# Side-chain swaps in an antibody against a LEA-2 domain protein

The starting design was an antibody Fv, a paired heavy and light variable domain, modelled against a late embryogenesis abundant protein of the LEA-2 subgroup from Camelineae.

Target: MVRSNDVKFQVYDVELTHFDLESNNNLQYSLSLNLSIRNSKSSIGIHYDRFEATVYYMNQRLGAVPMPLFYLGSKSTTLLRALFEGQTLVLLNGNERKKFEDDQKTGVYRIDLKLSINFRVMVLHLVTWPMKPIVRCHLKIPLALGSSNSNGRFDFQSTRCHVGF

Starting design: VH: EVQLQQSGVELVRAGSSVKMSCKASGYTFTGYYMNWVKQRPGQGLEWIGYNYVSTGYTTYNEKFKGKTTLTVDKSSNTAYMQLRSLTSEDSAVYFCARDAEYLPPGILEYWGQGTTLTVSS VL: DIQMTQIPSSLSASLGDRVSISCRASQDINMFLNWYQQKPDGTIKLLIYFTSNLLSGVPSRFSGSGSGTDYSLTISNLEQEDIATYFCQQDYKRTVTFGGGTKLEIK

Modelled complex:
């Protein structure tokens, strides 16, 4: 049996190099998200059969990318990087546009990540329990300014994600 | 097959500038980070910086700011590094290196063969 | 800056030996430690990332371990092709620093 605290999903680093909403409502973006994924259980392994990462701004979908599939053994951690690049039509109401302007002013954008996963649990060499968790991460992502920001004001805070079954 | 083909040996006078190239093939050039690394004779490796090819976004090691300029030409799948105000301390082998797919950009999976720079006084 | 110290700077061993190379960081790098091999002709390849993850195509006689500030690369059953200089490298918090290297020779 796999519980929400038996698997840990964490966004430990981000790089947002482009985030421009044009007057025609076309949002151009370039975002890199670095994830760590941990299986904390000593008695199970996990086969990841489907893994898709989707990013949202103001509850509007920006883009989705498929991720590599893998097996994660007991007490093991792996790293993944998801790259989101593109442009999409984003229609913001008056309140949402004010929030966008606030984010633009601070240089820190509130972006949501959703991981849609199918995985199978292996216990005692038997693969018996397919599960379809949804992982949600609420990120405060600073716009990159070149070299690493040593001032600390806009440093990204590592974010543990919520896992739902 | 991913390949990074670097330009040939450079012999230049102190005080001048040099621009070396790294031509990528076997993968989609955009969507990856191109890194540059310096190796002086008998010394270890020093990271210079990277370009994120899709946007041209560049990050430099503080030690190399003002000394180097990293650029990319997407139409020719080529990354460039320019060194200015050359001194004997700049004599080294310079590598380009690409990050690993789906892994953090500091993990350098593919390396060019290196360009040897010799700076004469 | 995070400084990386490799020990030993050179190592002489016989075919079939097990050897270990030590890499110490000046601060906790949270397992963000990679290993590279540079052959005598100057070519470089990645062996291991994130302390212990072996890159595809790298022989299983290579392994990595460690945590915190202390890390190691182990080569079991040493072969002639393993003659090279080995570098550790950290990539913690968007910084990149290499160790000084360990030159491996066969007796």
């Amino acid at each position: 049996m796999v519980r929400s605290n038996d698997v840990k999903f964490q966004v430990y680093d981000v790089e947002l190099t482009h985030f421009d909403l044009e007057s025609n409502n076309n949002l151009q973006y370039s975002l890199s998200l670095n994830l760590s994924i941990r299986n904390s259980k000593s008695s199970i392994g996990i086969h990841y059969d489907r893994f898709e990462a989707t990013v949202y701004y103001m509850n509007q979908r920006l883009g989705a990318v498929p991720m590599p599939l893998f097996y994660l053994g007991s007490k093991s951690t792996t790293l993944l990087r998801a790259l989101f690049e593109g442009q999409t039509l984003v229609l913001l109401n008056g309140n949402e546009r004010k929030k966008f302007e606030d984010d633009q002013k601070t240089g820190v954008y509130r972006i949501d990540l959703k991981l849609s996963i199918n995985f199978r649990v292996m216990v005692l060499h038997l693969v018996t329990w397919p599960m379809k968790p949804i992982v949600r991460c609420h990120l405060k992502i600073p716009l990159a300014l070149g070299s690493s920001n040593s001032n600390g004001r806009f440093d990204f805070q590592s974010t543990r994600c919520h896992v739902g079954f | 097959e991913v390949q990074l083909q670097q330009s040939g040996v450079e012999l230049v006078r102190a005080g001048s500038s040099v621009k070396m190239s790294c031509k990528a093939s076997g993968y989609t050039f955009t969507g990856y980070y191109m890194n540059w690394v310096k190796q002086r004779p008998g010394q270890g490796l020093e990271w210079i910086g990277y370009n994120y090819v899709s946007t041209g976004y560049t990050t430099y090691n503080e030690k190399f700011k003002g000394k180097t300029t990293l650029t990319v030409d997407k139409s020719s799948n080529t990354a460039y590094m320019q060194l200015r105000s050359l001194t004997s301390e700049d004599s080294a082998v310079y590598f380009c290196a690409r990050d690993a797919e789906y892994l953090p950009p500091g993990i350098l999976e593919y390396w060019g063969q290196g360009t040897t720079l010799t700076v004469s006084s | 800056d995070i400084q990386m110290t490799q020990i030993p700077s050179s190592l002489s061993a016989s075919l079939g030996d097990r050897v270990s190379i030590s890499c110490r960081a000046s601060q906790d790098i949270n397992m963000f430690l990679n290993w590279y091999q540079q052959k005598p002709d100057g070519t470089i390849k990645l062996l291991i990332y994130f302390t212990s993850n072996l890159l595809s195509g790298v022989p299983s006689r290579f392994s990595g371990s460690g945590s915190g500030t202390d890390y190691s690369l182990t080569i079991s059953n040493l072969e002639q092709e393993d003659i090279a200089t080995y570098f550790c490298q950290q990539d913690y918090k968007r910084t990149v620093t290499f160790g000084g290297g360990t030159k491996l020779e066969i007796k």

Residues are numbered sequentially along each chain, not by an antibody convention. Antibody residues are labelled heavy or light, and all others belong to the target. Every structure and outcome here came from a model's predictions, and none was measured in an assay.

The antibody sat mainly on the target's strands. Its heavy CDR-H3 loop lay along L79 and R81, with heavy D99 forming a salt bridge to R81 and heavy Y102 reaching M67 and P68. The other heavy loops met E15, T17 and E85. Light F32 and light F50 covered the area around Y12, T77 and L79, while light R94 paired with D13 and E15.

Each mutant was made from, and compared with, the best design up to that point, called the working design.

## Heavy Y52F

Heavy Y52, in CDR-H2, lay against E85 and hydrogen-bonded to it. Swapping it for phenylalanine increased predicted affinity, and the mutant became the working design.

The ring now packed on L83. Without its hydroxyl, it may have been better suited to that hydrophobic neighbour. The gain came even though hydrogen bonds to E85, from heavy Y50 to E15, and from the heavy A100 backbone to R81 disappeared.

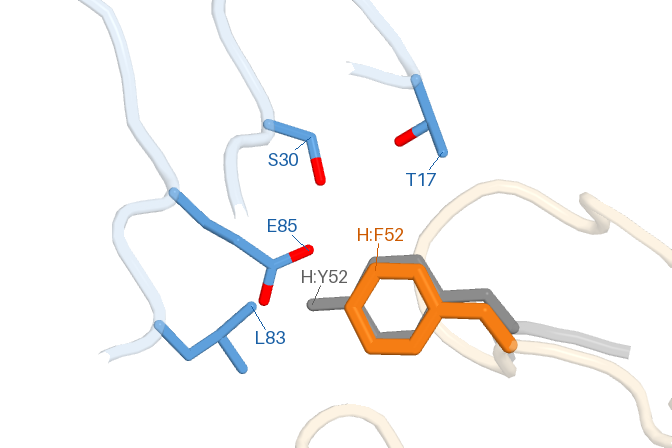
Heavy Y52F near target T17, L83 and E85, with the old side chain gray, the new one orange and target residues blue. Here and below, any dashes link polar atoms that lie close in one sampled model; the text counts only contacts that most of the models share.

## Heavy P105R

Heavy P105, in CDR-H3, only grazed N34 and R81. With arginine in its place, the antibody was more likely to bind, by the model, and the swap was kept.

Heavy R105 formed salt bridges with D13 and E15, and heavy Y50 regained its hydrogen bond to E15. A long, positive side chain probably let an underused position reach this acidic patch.

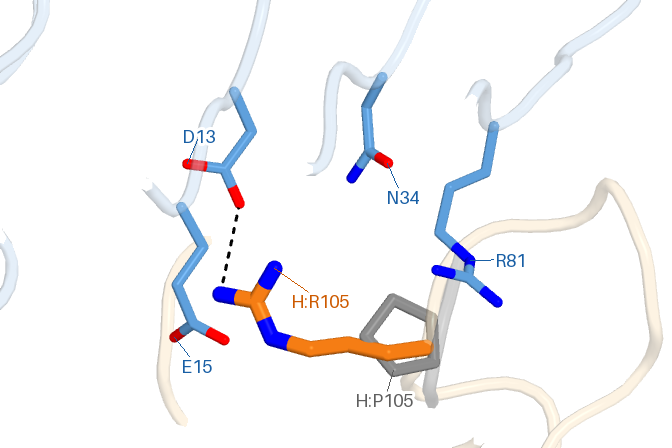
Heavy P105R with target D13, E15, N34 and R81.

## Heavy P104W

The neighbouring proline, heavy P104, rested on L79. Replacing it with tryptophan sharply decreased predicted affinity, so the proline stayed.

The model could no longer place the antibody with confidence, leaving no reliable contacts to read. Tryptophan may have been too large, or the loop may have depended on proline's restricted backbone.

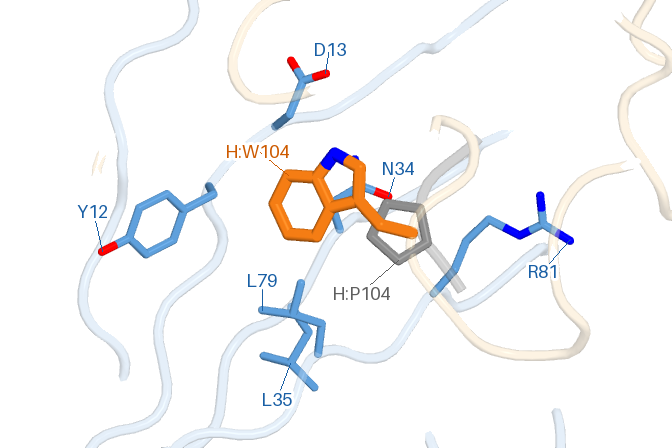
Heavy P104W among target Y12, N34, L79 and R81.

## Light F32G

Light F32, in CDR-L1, packed against both Y12 and L79. The glycine mutant was less likely to bind, by the model, and was set aside.

Glycine made no lasting contact with the target. Removing the ring presumably left this hydrophobic surface uncovered, and the return of the heavy A100 backbone bond to R81 did not compensate.

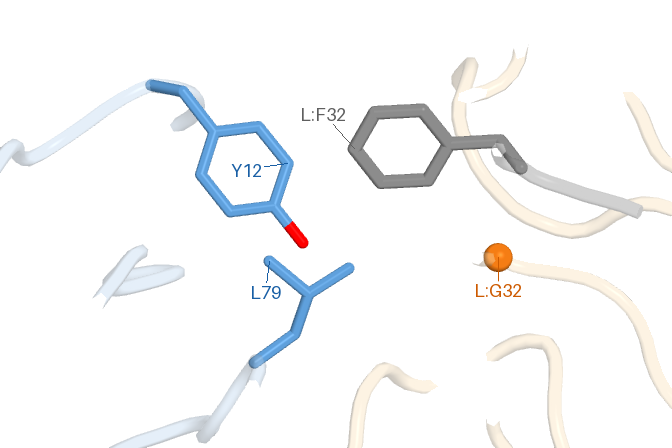
Light F32G beside target Y12 and L79.

## Heavy Y102F

Heavy Y102, in CDR-H3, leaned on P68 and shared a backbone-to-backbone hydrogen bond with R81. A swap to phenylalanine left predicted affinity essentially unchanged, and the working design kept tyrosine.

The new ring packed on M67 and P68, and the backbone bond survived. The hydroxyl therefore seemed to contribute little.

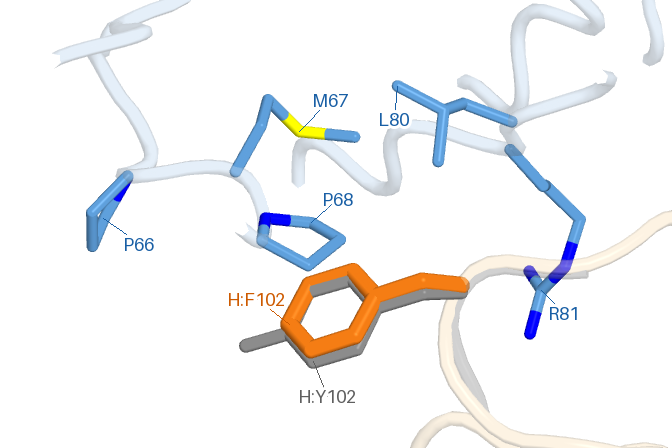
Heavy Y102F with target M67, P68 and R81.

## Light F32V

Light F32, the ring against Y12 and L79, was next swapped for valine. Predicted affinity decreased, and phenylalanine remained.

Valine still touched L79 but no longer reached Y12, which light Y92 contacted instead. Heavy T55 also lost its hold on T17. Together with the glycine mutant, this suggested that the position needed a side chain large enough to span Y12 and L79.

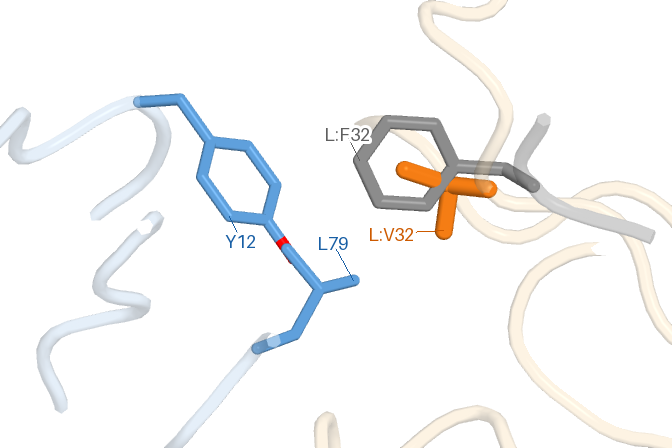
Light F32V next to target Y12 and L79.

## Heavy S54H

Heavy S54, in CDR-H2, made a hydrogen bond to E85. By the model, the histidine mutant was much less likely to bind, and it was discarded.

Histidine kept a hydrogen bond to E85 and added packing against it, while heavy T55 lost its hydrogen bond to T17. These modest changes did not explain so large a drop.

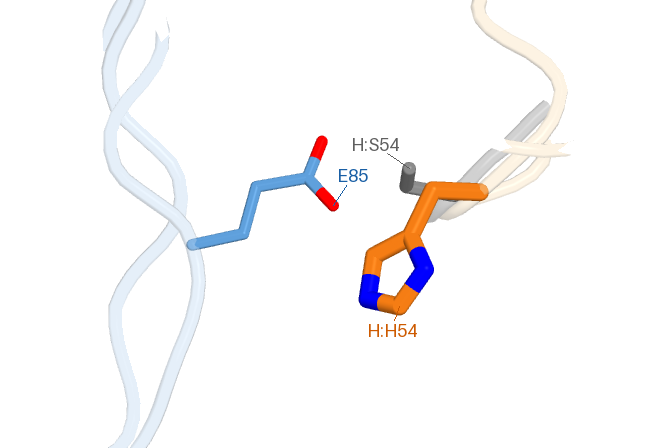
Heavy S54H facing target E85.

## Heavy F29S, G31S and Y57R

In CDR-H1, heavy F29 had no stable target contact, and heavy G31 merely brushed R81, L83 and E85. In CDR-H2, heavy Y57 packed on E15, T17, A144 and G146 and hydrogen-bonded to the G146 backbone. Swapping them for serine, serine and arginine, respectively, increased predicted affinity. All three entered the working design.

Heavy S29 only skimmed E85, but heavy S31 packed on L83 and hydrogen-bonded to E85. Heavy R57 traded the tyrosine's contacts for a salt bridge with E15. The backbones of heavy A100 and heavy E101 gained bonds to R81, and heavy P104 met N34, while heavy Y50 let go of E15 and heavy F52 of L83.

A hydroxyl beside E85 and a positive charge beside E15 were both plausible benefits, but no swap could be credited alone.

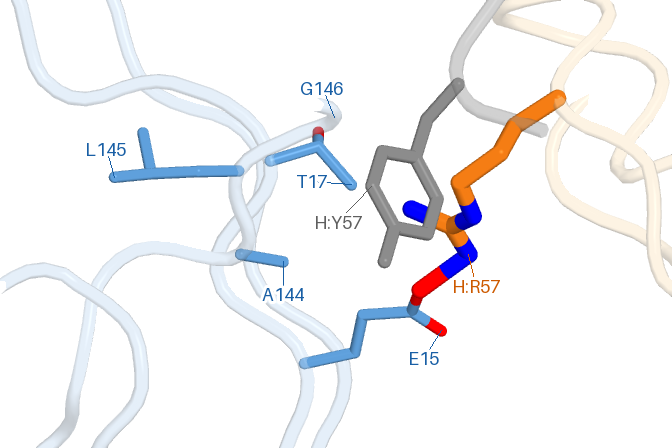
Heavy Y57R with target E15, T17, A144 and G146.

## Heavy A100I

Heavy A100, in CDR-H3, hydrogen-bonded to R81 through its backbone. Isoleucine here made binding less likely, by the model, so alanine was retained.

The new residue scarcely touched R81, and heavy R105 lost its salt bridge with D13, although light R94 gained contacts with V14 and E15. The bulky, branched side chain may have shifted the loop. A swap can disturb even a contact made by the backbone.

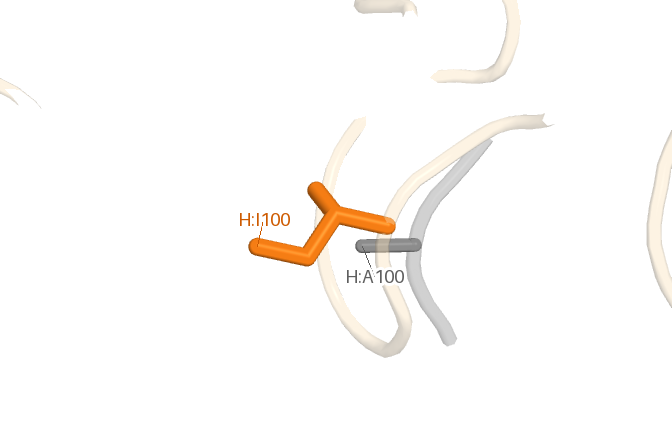
Close-up of heavy A100I, with no target residue near enough to be drawn.

## Heavy R57G, P104L and I107Y

Heavy R57 formed a salt bridge with E15, heavy P104 packed on N34, L79 and L80, and heavy I107 lay at the fringe of L79. With glycine, leucine and tyrosine in their respective places, predicted affinity decreased steeply. The working design stood.

No trustworthy binding pose emerged. The mutant had removed a charge, replaced a proline and enlarged a CDR-H3 side chain, and these effects could not be separated. The result was consistent with the earlier sensitivity at heavy P104.

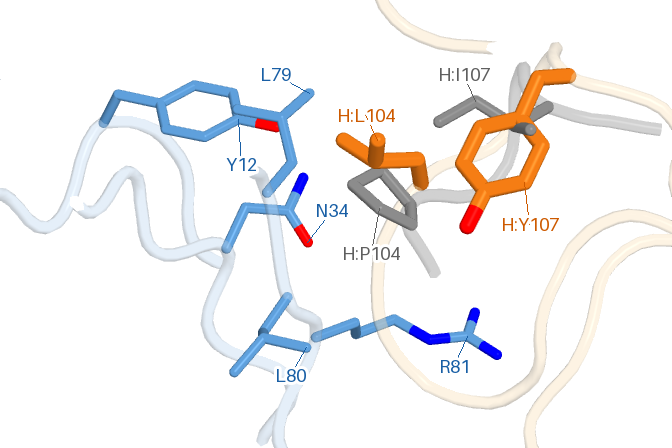
Heavy P104L and I107Y, laid onto the earlier design's pose, near target N34, L79, L80 and R81.

## Light N53E

Light N53, in CDR-L2, hydrogen-bonded to the T77 backbone and packed on T78. Changing it to glutamate decreased predicted affinity, and the swap was dropped.

Glutamate made only glancing contact with either threonine, and light Y49 lost its hydrogen bond to T78. Asparagine's amide can donate a hydrogen bond to a backbone carbonyl, whereas a charged carboxylate cannot, which may account for the loss.

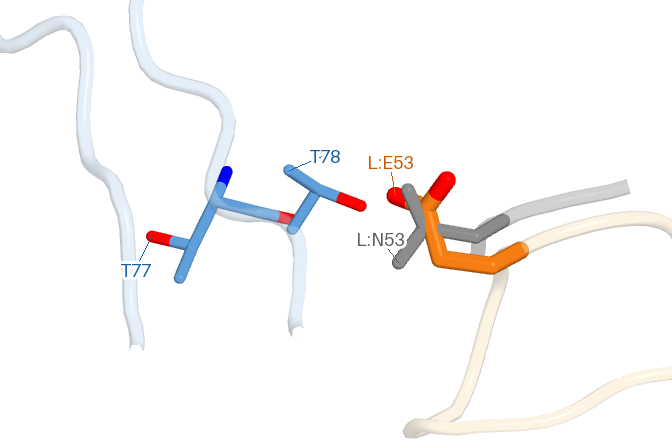
Light N53E alongside target T77 and T78.

## Heavy S29Y, Y33F and L103Y

Heavy S29 was in marginal contact with E85, heavy Y33 hydrogen-bonded to E15, and the heavy L103 backbone bonded to R81. The mutant carrying tyrosine, phenylalanine and tyrosine at these positions was less likely to bind, by the model, and was not carried forward.

Heavy Y29 just reached R81, and heavy Y103 preserved the backbone bond. Heavy F33 packed on R81 but lacked a hydroxyl for E15. The backbone bonds from heavy A100 and heavy E101 to R81 also vanished. Any of these losses could have mattered, and no single swap could be blamed.

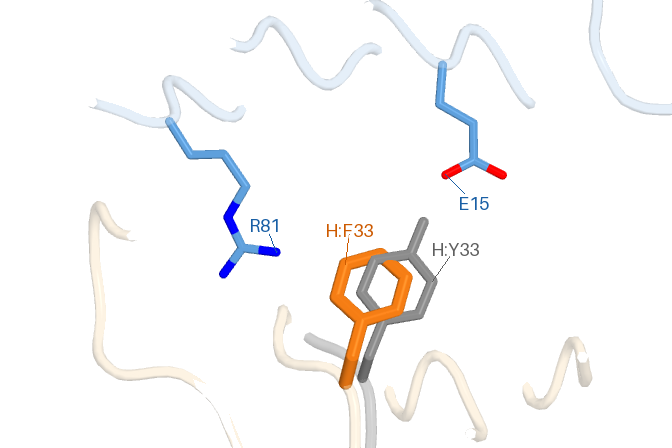
Heavy Y33F with target E15 and R81.

## Heavy S54R

In the working design, heavy S54 now made only faint contact with E85. The arginine mutant was about as likely to bind, by the model, so serine stayed.

Arginine packed on E85 and formed a salt bridge with it, but heavy R105 lost its bridge to D13. The gain and loss may have cancelled. Tolerance of arginine also argued against size alone explaining the histidine result, though that swap was made in an earlier design.

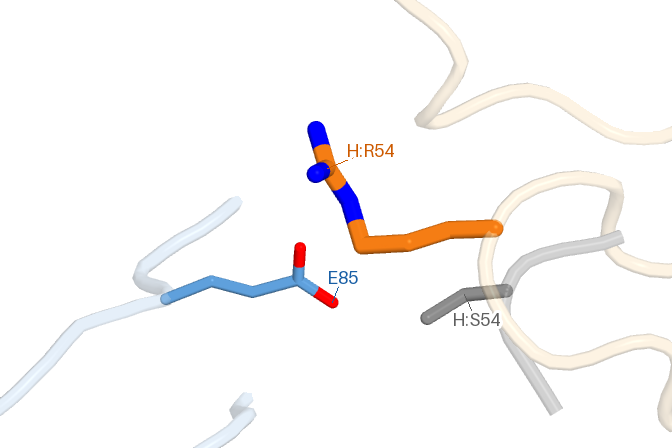
Heavy S54R beside target E85.

## Heavy Y102W

Heavy Y102 packed on M67 and P68, with its backbone bonded to that of R81. Predicted affinity held about level with tryptophan, and the swap was not adopted.

The larger ring added contact with P66 and preserved the rest. Since all three aromatic residues fared alike, extra ring surface apparently offered little here.

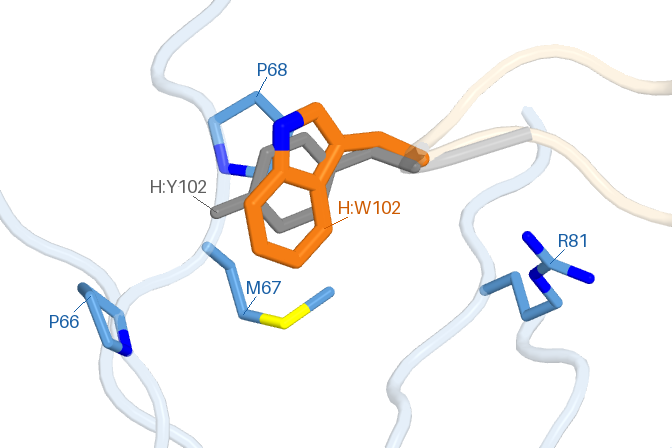
Heavy Y102W with target P66, M67, P68 and R81.

## Heavy S31D

Heavy S31 packed on L83 and hydrogen-bonded to E85. Aspartate at this position decreased predicted affinity, leaving serine in the working design.

The L83 packing remained, but a negative charge now sat close to E85 in place of the hydrogen bond. Repulsion was the likely cause, and the heavy E101 backbone also lost its bond to R81.

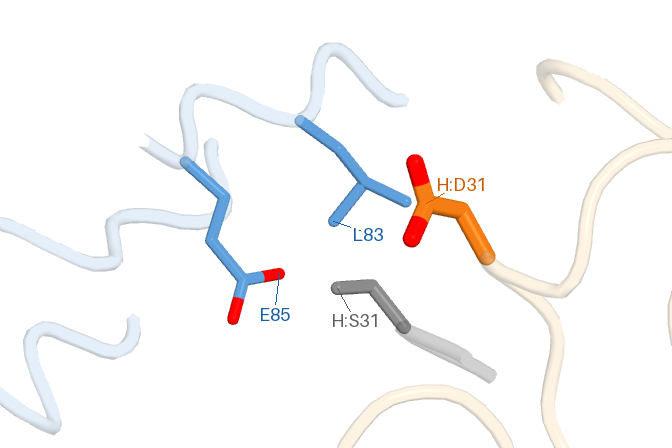
Heavy S31D near target L83 and E85.

## The final design and what the target wants

The best design carried heavy F29S, G31S, Y52F, Y57R and P105R, with the light chain unchanged. Its interface was confidently modelled, and its predicted affinity was far higher than at the start.

Final design: VH: EVQLQQSGVELVRAGSSVKMSCKASGYTSTSYYMNWVKQRPGQGLEWIGYNFVSTGRTTYNEKFKGKTTLTVDKSSNTAYMQLRSLTSEDSAVYFCARDAEYLPRGILEYWGQGTTLTVSS VL: DIQMTQIPSSLSASLGDRVSISCRASQDINMFLNWYQQKPDGTIKLLIYFTSNLLSGVPSRFSGSGSGTDYSLTISNLEQEDIATYFCQQDYKRTVTFGGGTKLEIK

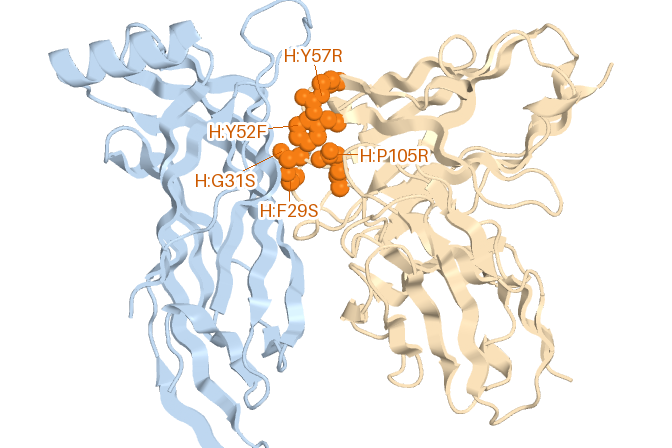
The whole final complex, with the target pale blue, the antibody pale orange and side chains that differ from the start as orange spheres.

The predictions favored positive charge toward D13 and E15, supplied in the end by heavy R105 and heavy R57, though only the former was tested alone. Hydroxyls at heavy Y33 and heavy S31 served E15 and E85. At heavy position 52, which finally rested on T17, phenylalanine was preferred to tyrosine.

R81 anchored CDR-H3 through a salt bridge with heavy D99 and backbone bonds from heavy residues 100 to 103. In that loop, the predictions favored a small residue at heavy position 100 and proline at heavy position 104, and accepted any of the tested aromatics at heavy position 102. On the light chain, they favored the large ring of F32 across Y12 and L79, and the neutral amide of N53 at T77 and T78.

The changes to avoid, by the model, were acids facing E85 or the T77 backbone, shrinking light F32, histidine at heavy position 54, and bulky replacements for heavy A100 or heavy P104.